# Substitutions in a minibinder against bleomycin resistance protein

The target was the bleomycin resistance protein from Actinomycetes.

Target sequence: MGMSKVVPALPVRDIDTAVEIYVRAFGFTTRYTDPTFARLTRDDVEIHLWAADDDSWNTRSDPAAWPVCSGAETFLAGTASCRIAVDEINDLYAEMSRAGVLHPADAGRPVSTDWGTTEFAAVDTDGNLITFHTDEKSQHEPTTAGNGAP

Starting binder sequence: MDYRELIRLYHEARDFLIPRAKKKNSERAKELLDLLDEYEEKVRDFDDDPDFRKFHLIIQYIKRRYR

Co-folded model of the target and the binder:
Amino acid sequence: MGMSKVVPALPVRDIDTAVEIYVRAFGFTTRYTDPTFARLTRDDVEIHLWAADDDSWNTRSDPAAWPVCSGAETFLAGTASCRIAVDEINDLYAEMSRAGVLHPADAGRPVSTDWGTTEFAAVDTDGNLITFHTDEKSQHEPTTAGNGAP
Amino acid sequence: MDYRELIRLYHEARDFLIPRAKKKNSERAKELLDLLDEYEEKVRDFDDDPDFRKFHLIIQYIKRRYR
Repeated sequence: MGMSKVVPALPVRDIDTAVEIYVRAFGFTTRYTDPTFARLTRDDVEIHLWAADDDSWNTRSDPAAWPVCSGAETFLAGTASCRIAVDEINDLYAEMSRAGVLHPADAGRPVSTDWGTTEFAAVDTDGNLITFHTDEKSQHEPTTAGNGAP
Repeated sequence: MDYRELIRLYHEARDFLIPRAKKKNSERAKELLDLLDEYEEKVRDFDDDPDFRKFHLIIQYIKRRYR
């Protein structure tokens, strides 16, 4: 078979604080957690949270002089994004609106884009962007072409 | 990040949106232009203005999607 799924890695300031928000507000379930890492799932979606330096890195050595394997350790917390395909986008929008995690750019509704998706954005307390979307063509019937979102 | 850099990024984000609002007649681009301009008017060049972070988030959202 081919590739089957991707697991985004989102850098956060504090694992326990971020896990609490992802569980309570985004509805994820914790599968594993320790002070540097968390593995979270909801439905068929899996994400990883990695402890990263933020504005407090000034007490540590220059990150550029010590490259890291994960990438999260060389970036400020809240600098990543991912896109999550969803089935019932209006129901999820209402859930995320009630949880208070909608992005400041939110239009008050899921919006159609000029590249063929209906979507809305959320942001965690570290600033990571999560875009929930459904492709307008995927709402019809099976298609032989994946739509290229930008 | 300081206020001057934020204003530079704001202008950059506007440049991404203007062709879509005008040439493509995109309603979403027009909404985002209005939102950007609202925050540029609200945000001030002093300390930890709570609108500063929201403005930066809006700018980054636009740059991720429309560049």

All structures and binding outcomes described here were predicted by computation, not measured.

## Arg28Val

Binder Arg28, in helix 2, hydrogen-bonded to the backbone of target Ala105 and lay against target Val111. With valine there, the candidate underperformed the starting design in silico. No reliable pose emerged, but valine's side chain cannot donate a hydrogen bond, a plausible cause.

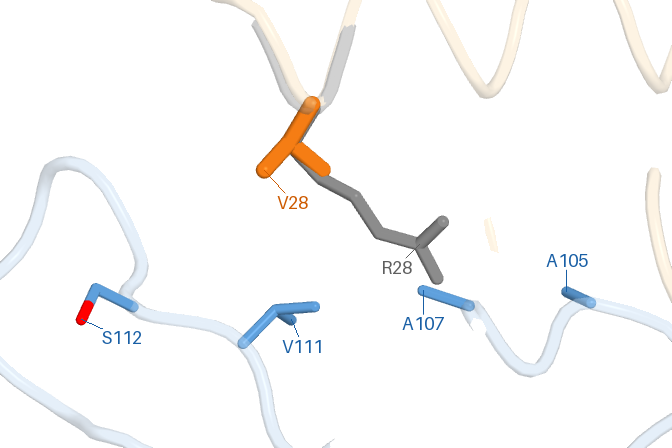
Arg28Val overlaid on the earlier pose, with the old side chain gray, the new one orange, and target Ala105, Ala107, Val111 and Ser112 blue. Throughout, dashed lines are the polar contacts of just the one model drawn; only those that persist from model to model count as bonds in the text.

## Arg65Lys

In helix 3, binder Arg65 formed a salt bridge with target Glu119. The predicted effect of lysine was positive, and this candidate became the incumbent. Lys65 kept the bridge, hydrogen-bonded to target Thr131 and contacted target Trp115 and Pro150. Its smaller charged group probably fitted the site better, despite the like charge of target Arg83 nearby.

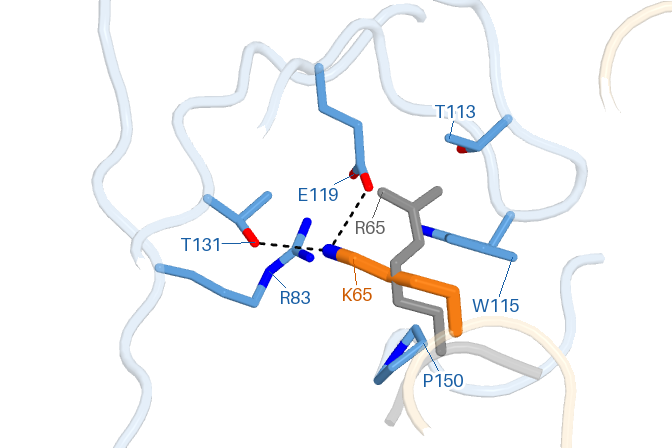
Arg65Lys among target Arg83, Trp115, Glu119, Thr131 and Pro150.

## Arg20Trp

Arg20, in the binder's first helix, only grazed target Asp114. Tryptophan had a strongly negative predicted effect and was dropped. The candidate could not be placed with confidence, so both lost charge attraction and excess bulk remained conjectures.

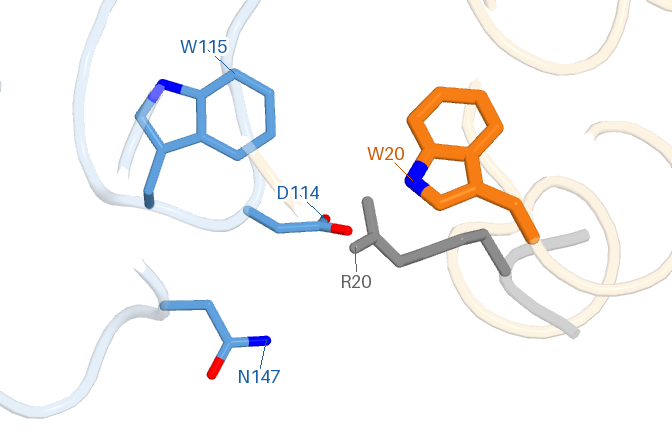
Arg20Trp overlaid on the earlier pose, near target Asp114, Trp115 and Asn147.

## Arg8Ala + Pro50Asp + Arg53Tyr + Arg64Ile

Binder Arg8 (helix 1) and Pro50 (helix 3) had no lasting target contact. Further along helix 3, Arg53 skimmed target residues Asp124 to Gly127, and Arg64 brushed a patch including target Ser81 and Leu129. The candidate outperformed the incumbent in silico, and all four substitutions were carried forward.

Ile64 settled against target Leu129, while binder Leu57 gained a backbone hydrogen bond to target His103 and contact with target Val123. Ala8 and Asp50 stayed out of contact, and Tyr53 remained marginal. Better hydrophobic packing was a reasonable explanation, though no single substitution could be credited.

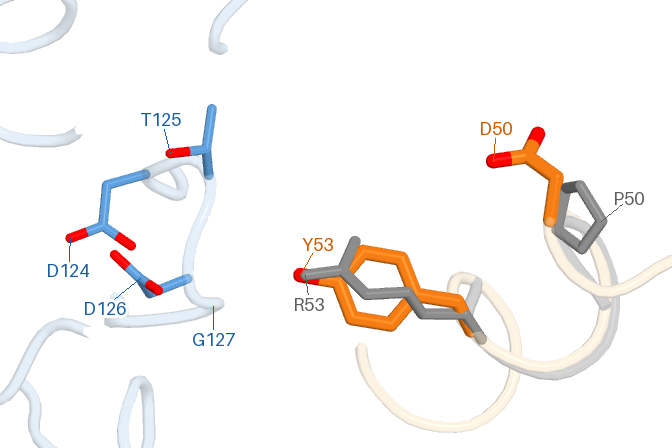
Arg53Tyr and Pro50Asp with target Asp124, Thr125, Asp126 and Gly127.

## Asp2Ser + Arg4Asp + Asp45Arg + Ile58Thr

Binder Ile58, in helix 3, rested on target Pro104 and Ala105, whereas Asp2 and Asp45 in loops and Arg4 in helix 1 made no stable contact. Together the substitutions had a negative predicted effect, and none was kept. Thr58 only skimmed the target loop, although binder Arg28 gained contact with target Ala107. A smaller, polar side chain probably covered this nonpolar patch poorly, but the three charge changes could also have contributed.

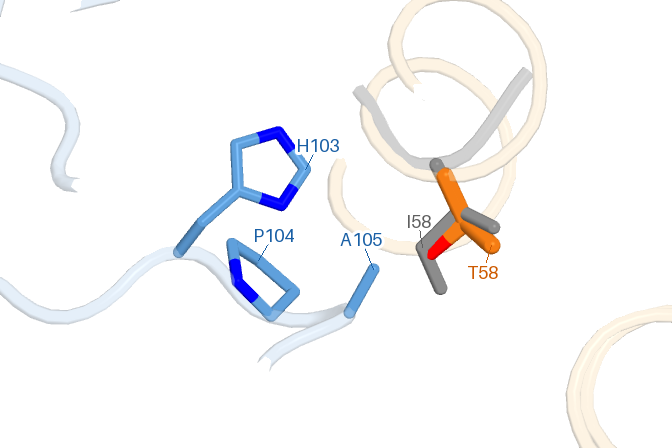
Ile58Thr beside target His103, Pro104 and Ala105.

## Lys22Glu

Binder Lys22, in helix 1, had no regular partner on the target. Reversing its charge was about neutral in silico, and the incumbent stayed. Glu22 found no partner either, suggesting that charge mattered little here. Binder Arg28 picked up target Ala107 without evident benefit.

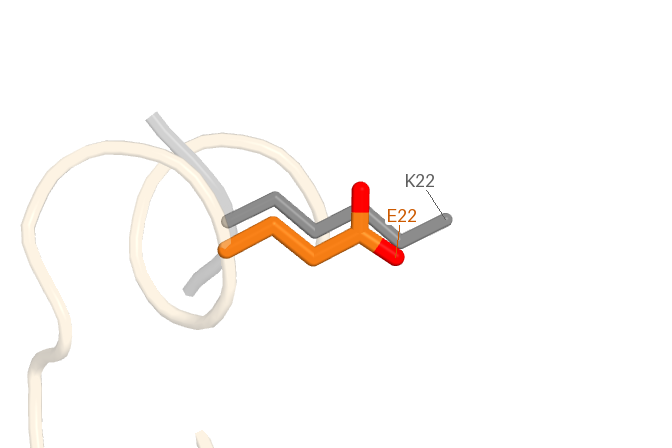
Lys22Glu, with no target residue close enough to draw.

## Arg20Met

Methionine replaced binder Arg20, which lay at the edge of contact with target Asp114. The candidate underperformed in silico and was set aside. Met20 made no persistent contact, binder Lys65 lost its packing against target Trp115, and binder Arg28 added target Ala107. Since both uncharged replacements fared worse, a positive charge near Asp114 seemed useful.

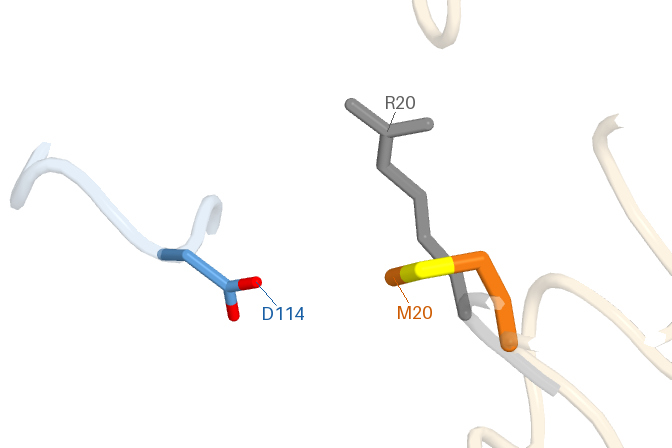
Arg20Met with target Asp114.

## Leu32Phe

Leu32, in binder helix 2, lightly touched target Ala105. The predicted effect of phenylalanine was strongly negative, so leucine stayed. Phe32 engaged Ala105 no further, while binder Leu57 lost its hydrogen bond to target His103 and its contact with Val123, and binder Ile64 came off target Leu129. New contacts from binder Tyr61 to Leu129 and binder Arg28 to target Ala107 did not compensate. The larger ring may have shifted how helix 3 sat.

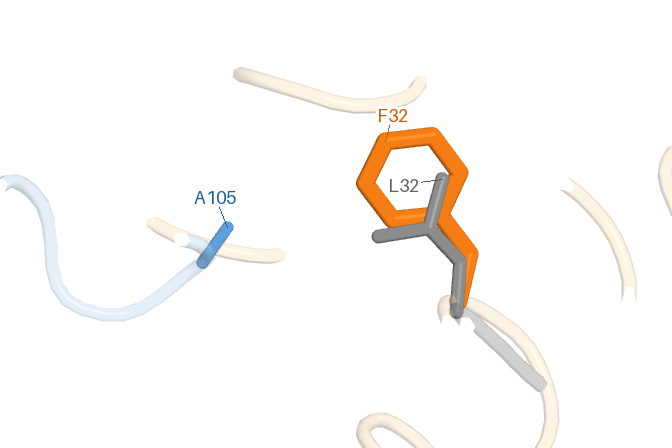
Leu32Phe near target Ala105, with the old binder overlaid on the new pose.

## Arg28Leu

Leucine took the place of binder Arg28, the partner of target Val111 and the Ala105 backbone. This candidate underperformed the incumbent by a wide margin in silico. Leu28 contacted target Val111, Thr113 and Trp115 and made a main-chain hydrogen bond with target Ser112, but the bond to Ala105 was gone. The added contacts apparently could not replace it.

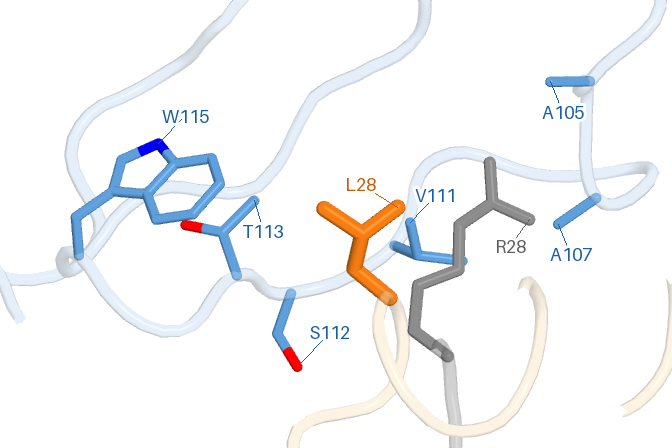
Arg28Leu with target Ala105, Val111, Ser112, Thr113 and Trp115.

## Arg28Asn

The same binder arginine, spanning target Ala105 and Val111, was changed to asparagine. The predicted effect was negative, and arginine remained. Asn28 kept Val111 but not the Ala105 bond, probably because it was too short. Binder Lys65 also moved away from target Arg83 and lost its bond to Thr131, while binder Tyr61 gained target Leu129.

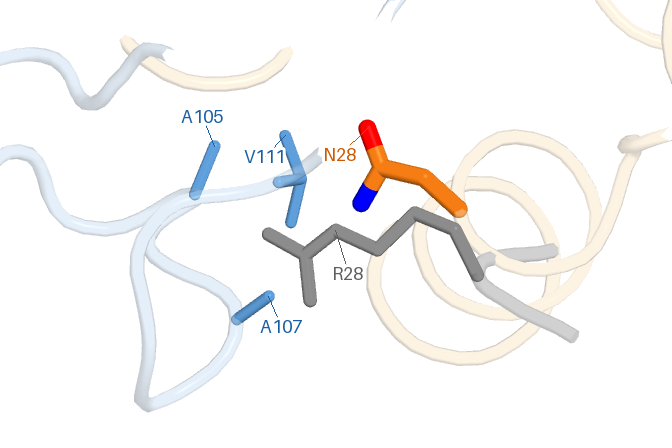
Arg28Asn with target Ala105, Ala107 and Val111.

## Ile64Leu

Binder Ile64 sat against target Leu129. Its isomer leucine performed about equally in silico and was not adopted. Leu64 only brushed target Ser81 and Leu129, suggesting some tolerance for looser aliphatic packing here.

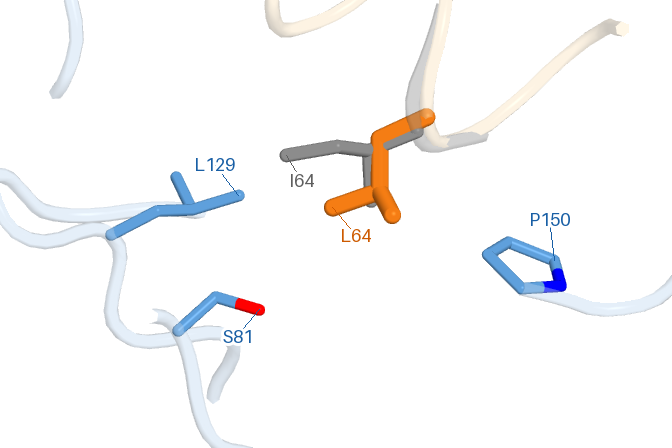
Ile64Leu near target Ser81, Leu129 and Pro150.

## Arg28Ile

Isoleucine was substituted for binder Arg28, which bridged the target's Ala105 backbone and Val111. A large negative predicted effect left the incumbent in place. Ile28 retained only Val111. Elsewhere in the binder, Leu57 lost its bond to target His103, Ile64 left target Leu129, and Lys65 drew away from target Arg83. With valine, leucine and asparagine also underperforming, the position appeared to need both reach and a hydrogen-bond donor.

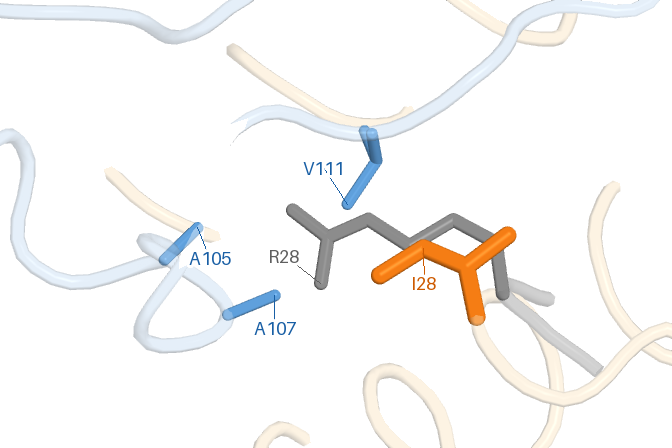
Arg28Ile beside target Ala105, Ala107 and Val111.

## Arg4Glu

Binder Arg4, early in helix 1, made no sustained contact with the target. Glutamate left the prediction essentially unchanged and was not retained. It too lay off the interface, the likely reason its charge made little difference.

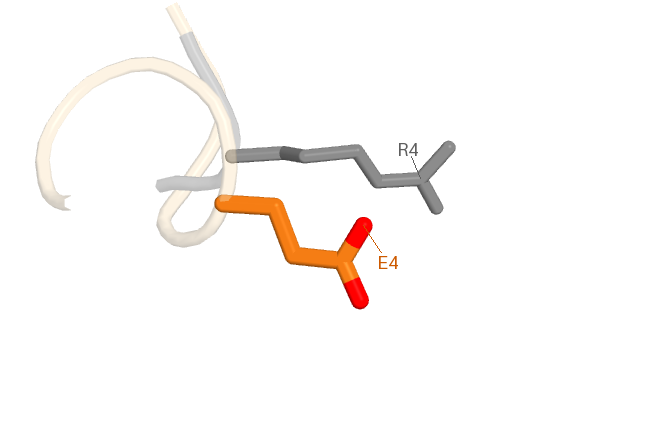
Arg4Glu, with no target residue within drawing range.

## Glu31Ala

In helix 2, binder Glu31 formed a salt bridge with target Arg109. The alanine candidate underperformed in silico and was discarded. Ala31 had no stable contact and no other contacts changed, which pointed to the lost bridge as the cause.

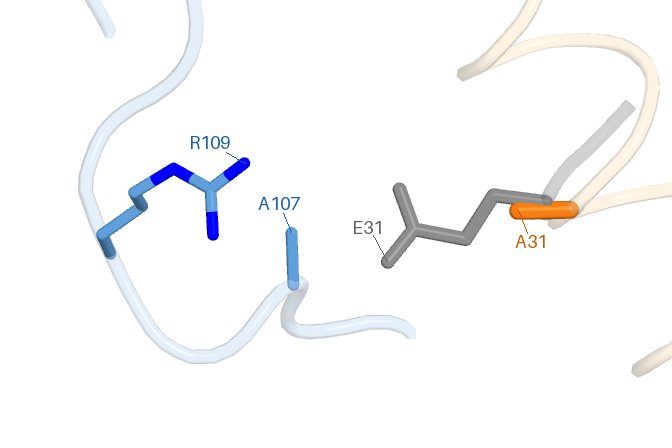
Glu31Ala with target Ala107 and Arg109.

## Lys65Arg

Binder Lys65, which engaged target Glu119, Thr131 and Trp115 near Arg83, was returned to arginine. The predicted effect was strongly negative, and lysine stayed. Arg65 held only the Glu119 bridge; binder Ile64 lost target Leu129, while binder Arg28 gained target Ala107. This supported the inference that lysine's shape mattered beyond its charge.

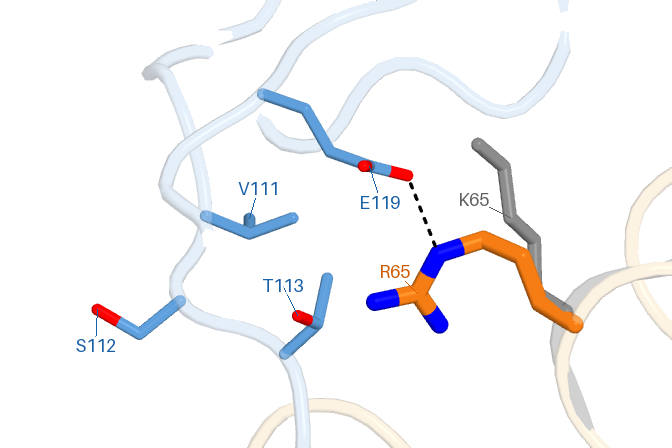
Lys65Arg with target Val111, Ser112, Thr113 and Glu119, the old binder overlaid on the new pose.

## Pro19Lys

Binder Pro19 lay within helix 1 without a consistent target contact. With lysine there, the candidate outperformed the incumbent in silico and replaced it. Lys19 also stayed out of contact, so its own interactions did not explain the gain, but binder Lys24 now met target Asp114. Removing a helix-disrupting proline may have let helix 1 sit better against that loop.

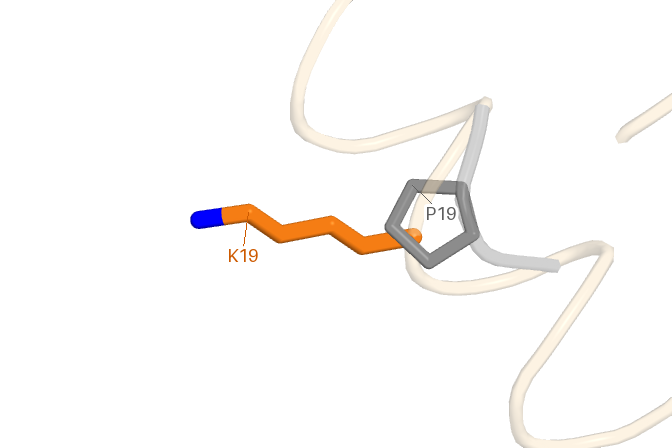
Pro19Lys, with no target residue near enough to show.

## The final design and what the target wanted

The best design carried Arg8Ala + Pro19Lys + Pro50Asp + Arg53Tyr + Arg64Ile + Arg65Lys. It far outperformed the starting design in silico, with a confidently predicted interface.

Final binder sequence: MDYRELIALYHEARDFLIKRAKKKNSERAKELLDLLDEYEEKVRDFDDDDDFYKFHLIIQYIKIKYR

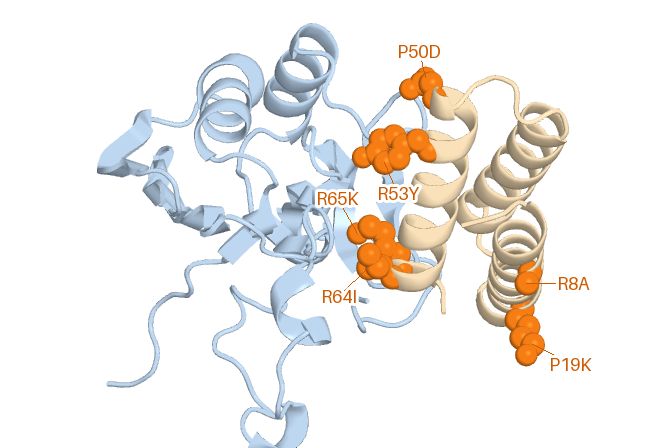
The final complex, with the target pale blue, the binder pale orange and side chains that differ from the start as orange spheres.

The predictions favored specific polar side chains at four binder positions. Arg28 reached the backbone of target Ala105, Glu31 paired with target Arg109, and Lys65 joined target Glu119, Thr131 and Trp115. Arg20, marginal in earlier models, ended up salt-bridged to target Asp114 and lying against Trp115, a loop that binder Lys24 and Tyr66 also touched.

Alongside these, the models favored nonpolar cover. Binder Leu35, Lys54, Leu57, Ile58 and Tyr61 enclosed the target loop from His103 to Ala105, while Leu57, Tyr61 and Ile64 met target strand residues Val123, Ala121 and Leu129, respectively. Of these binder positions, only 64 was varied alone, and it accepted isoleucine or leucine.

The predictions disfavored short or hydrophobic replacements for binder Arg28, loss of charge at 20 or 31, arginine at 65, phenylalanine at 32 and, less certainly, threonine at 58. Away from the interface, they tolerated charge reversal at 4 and 22 and preferred lysine to proline at 19.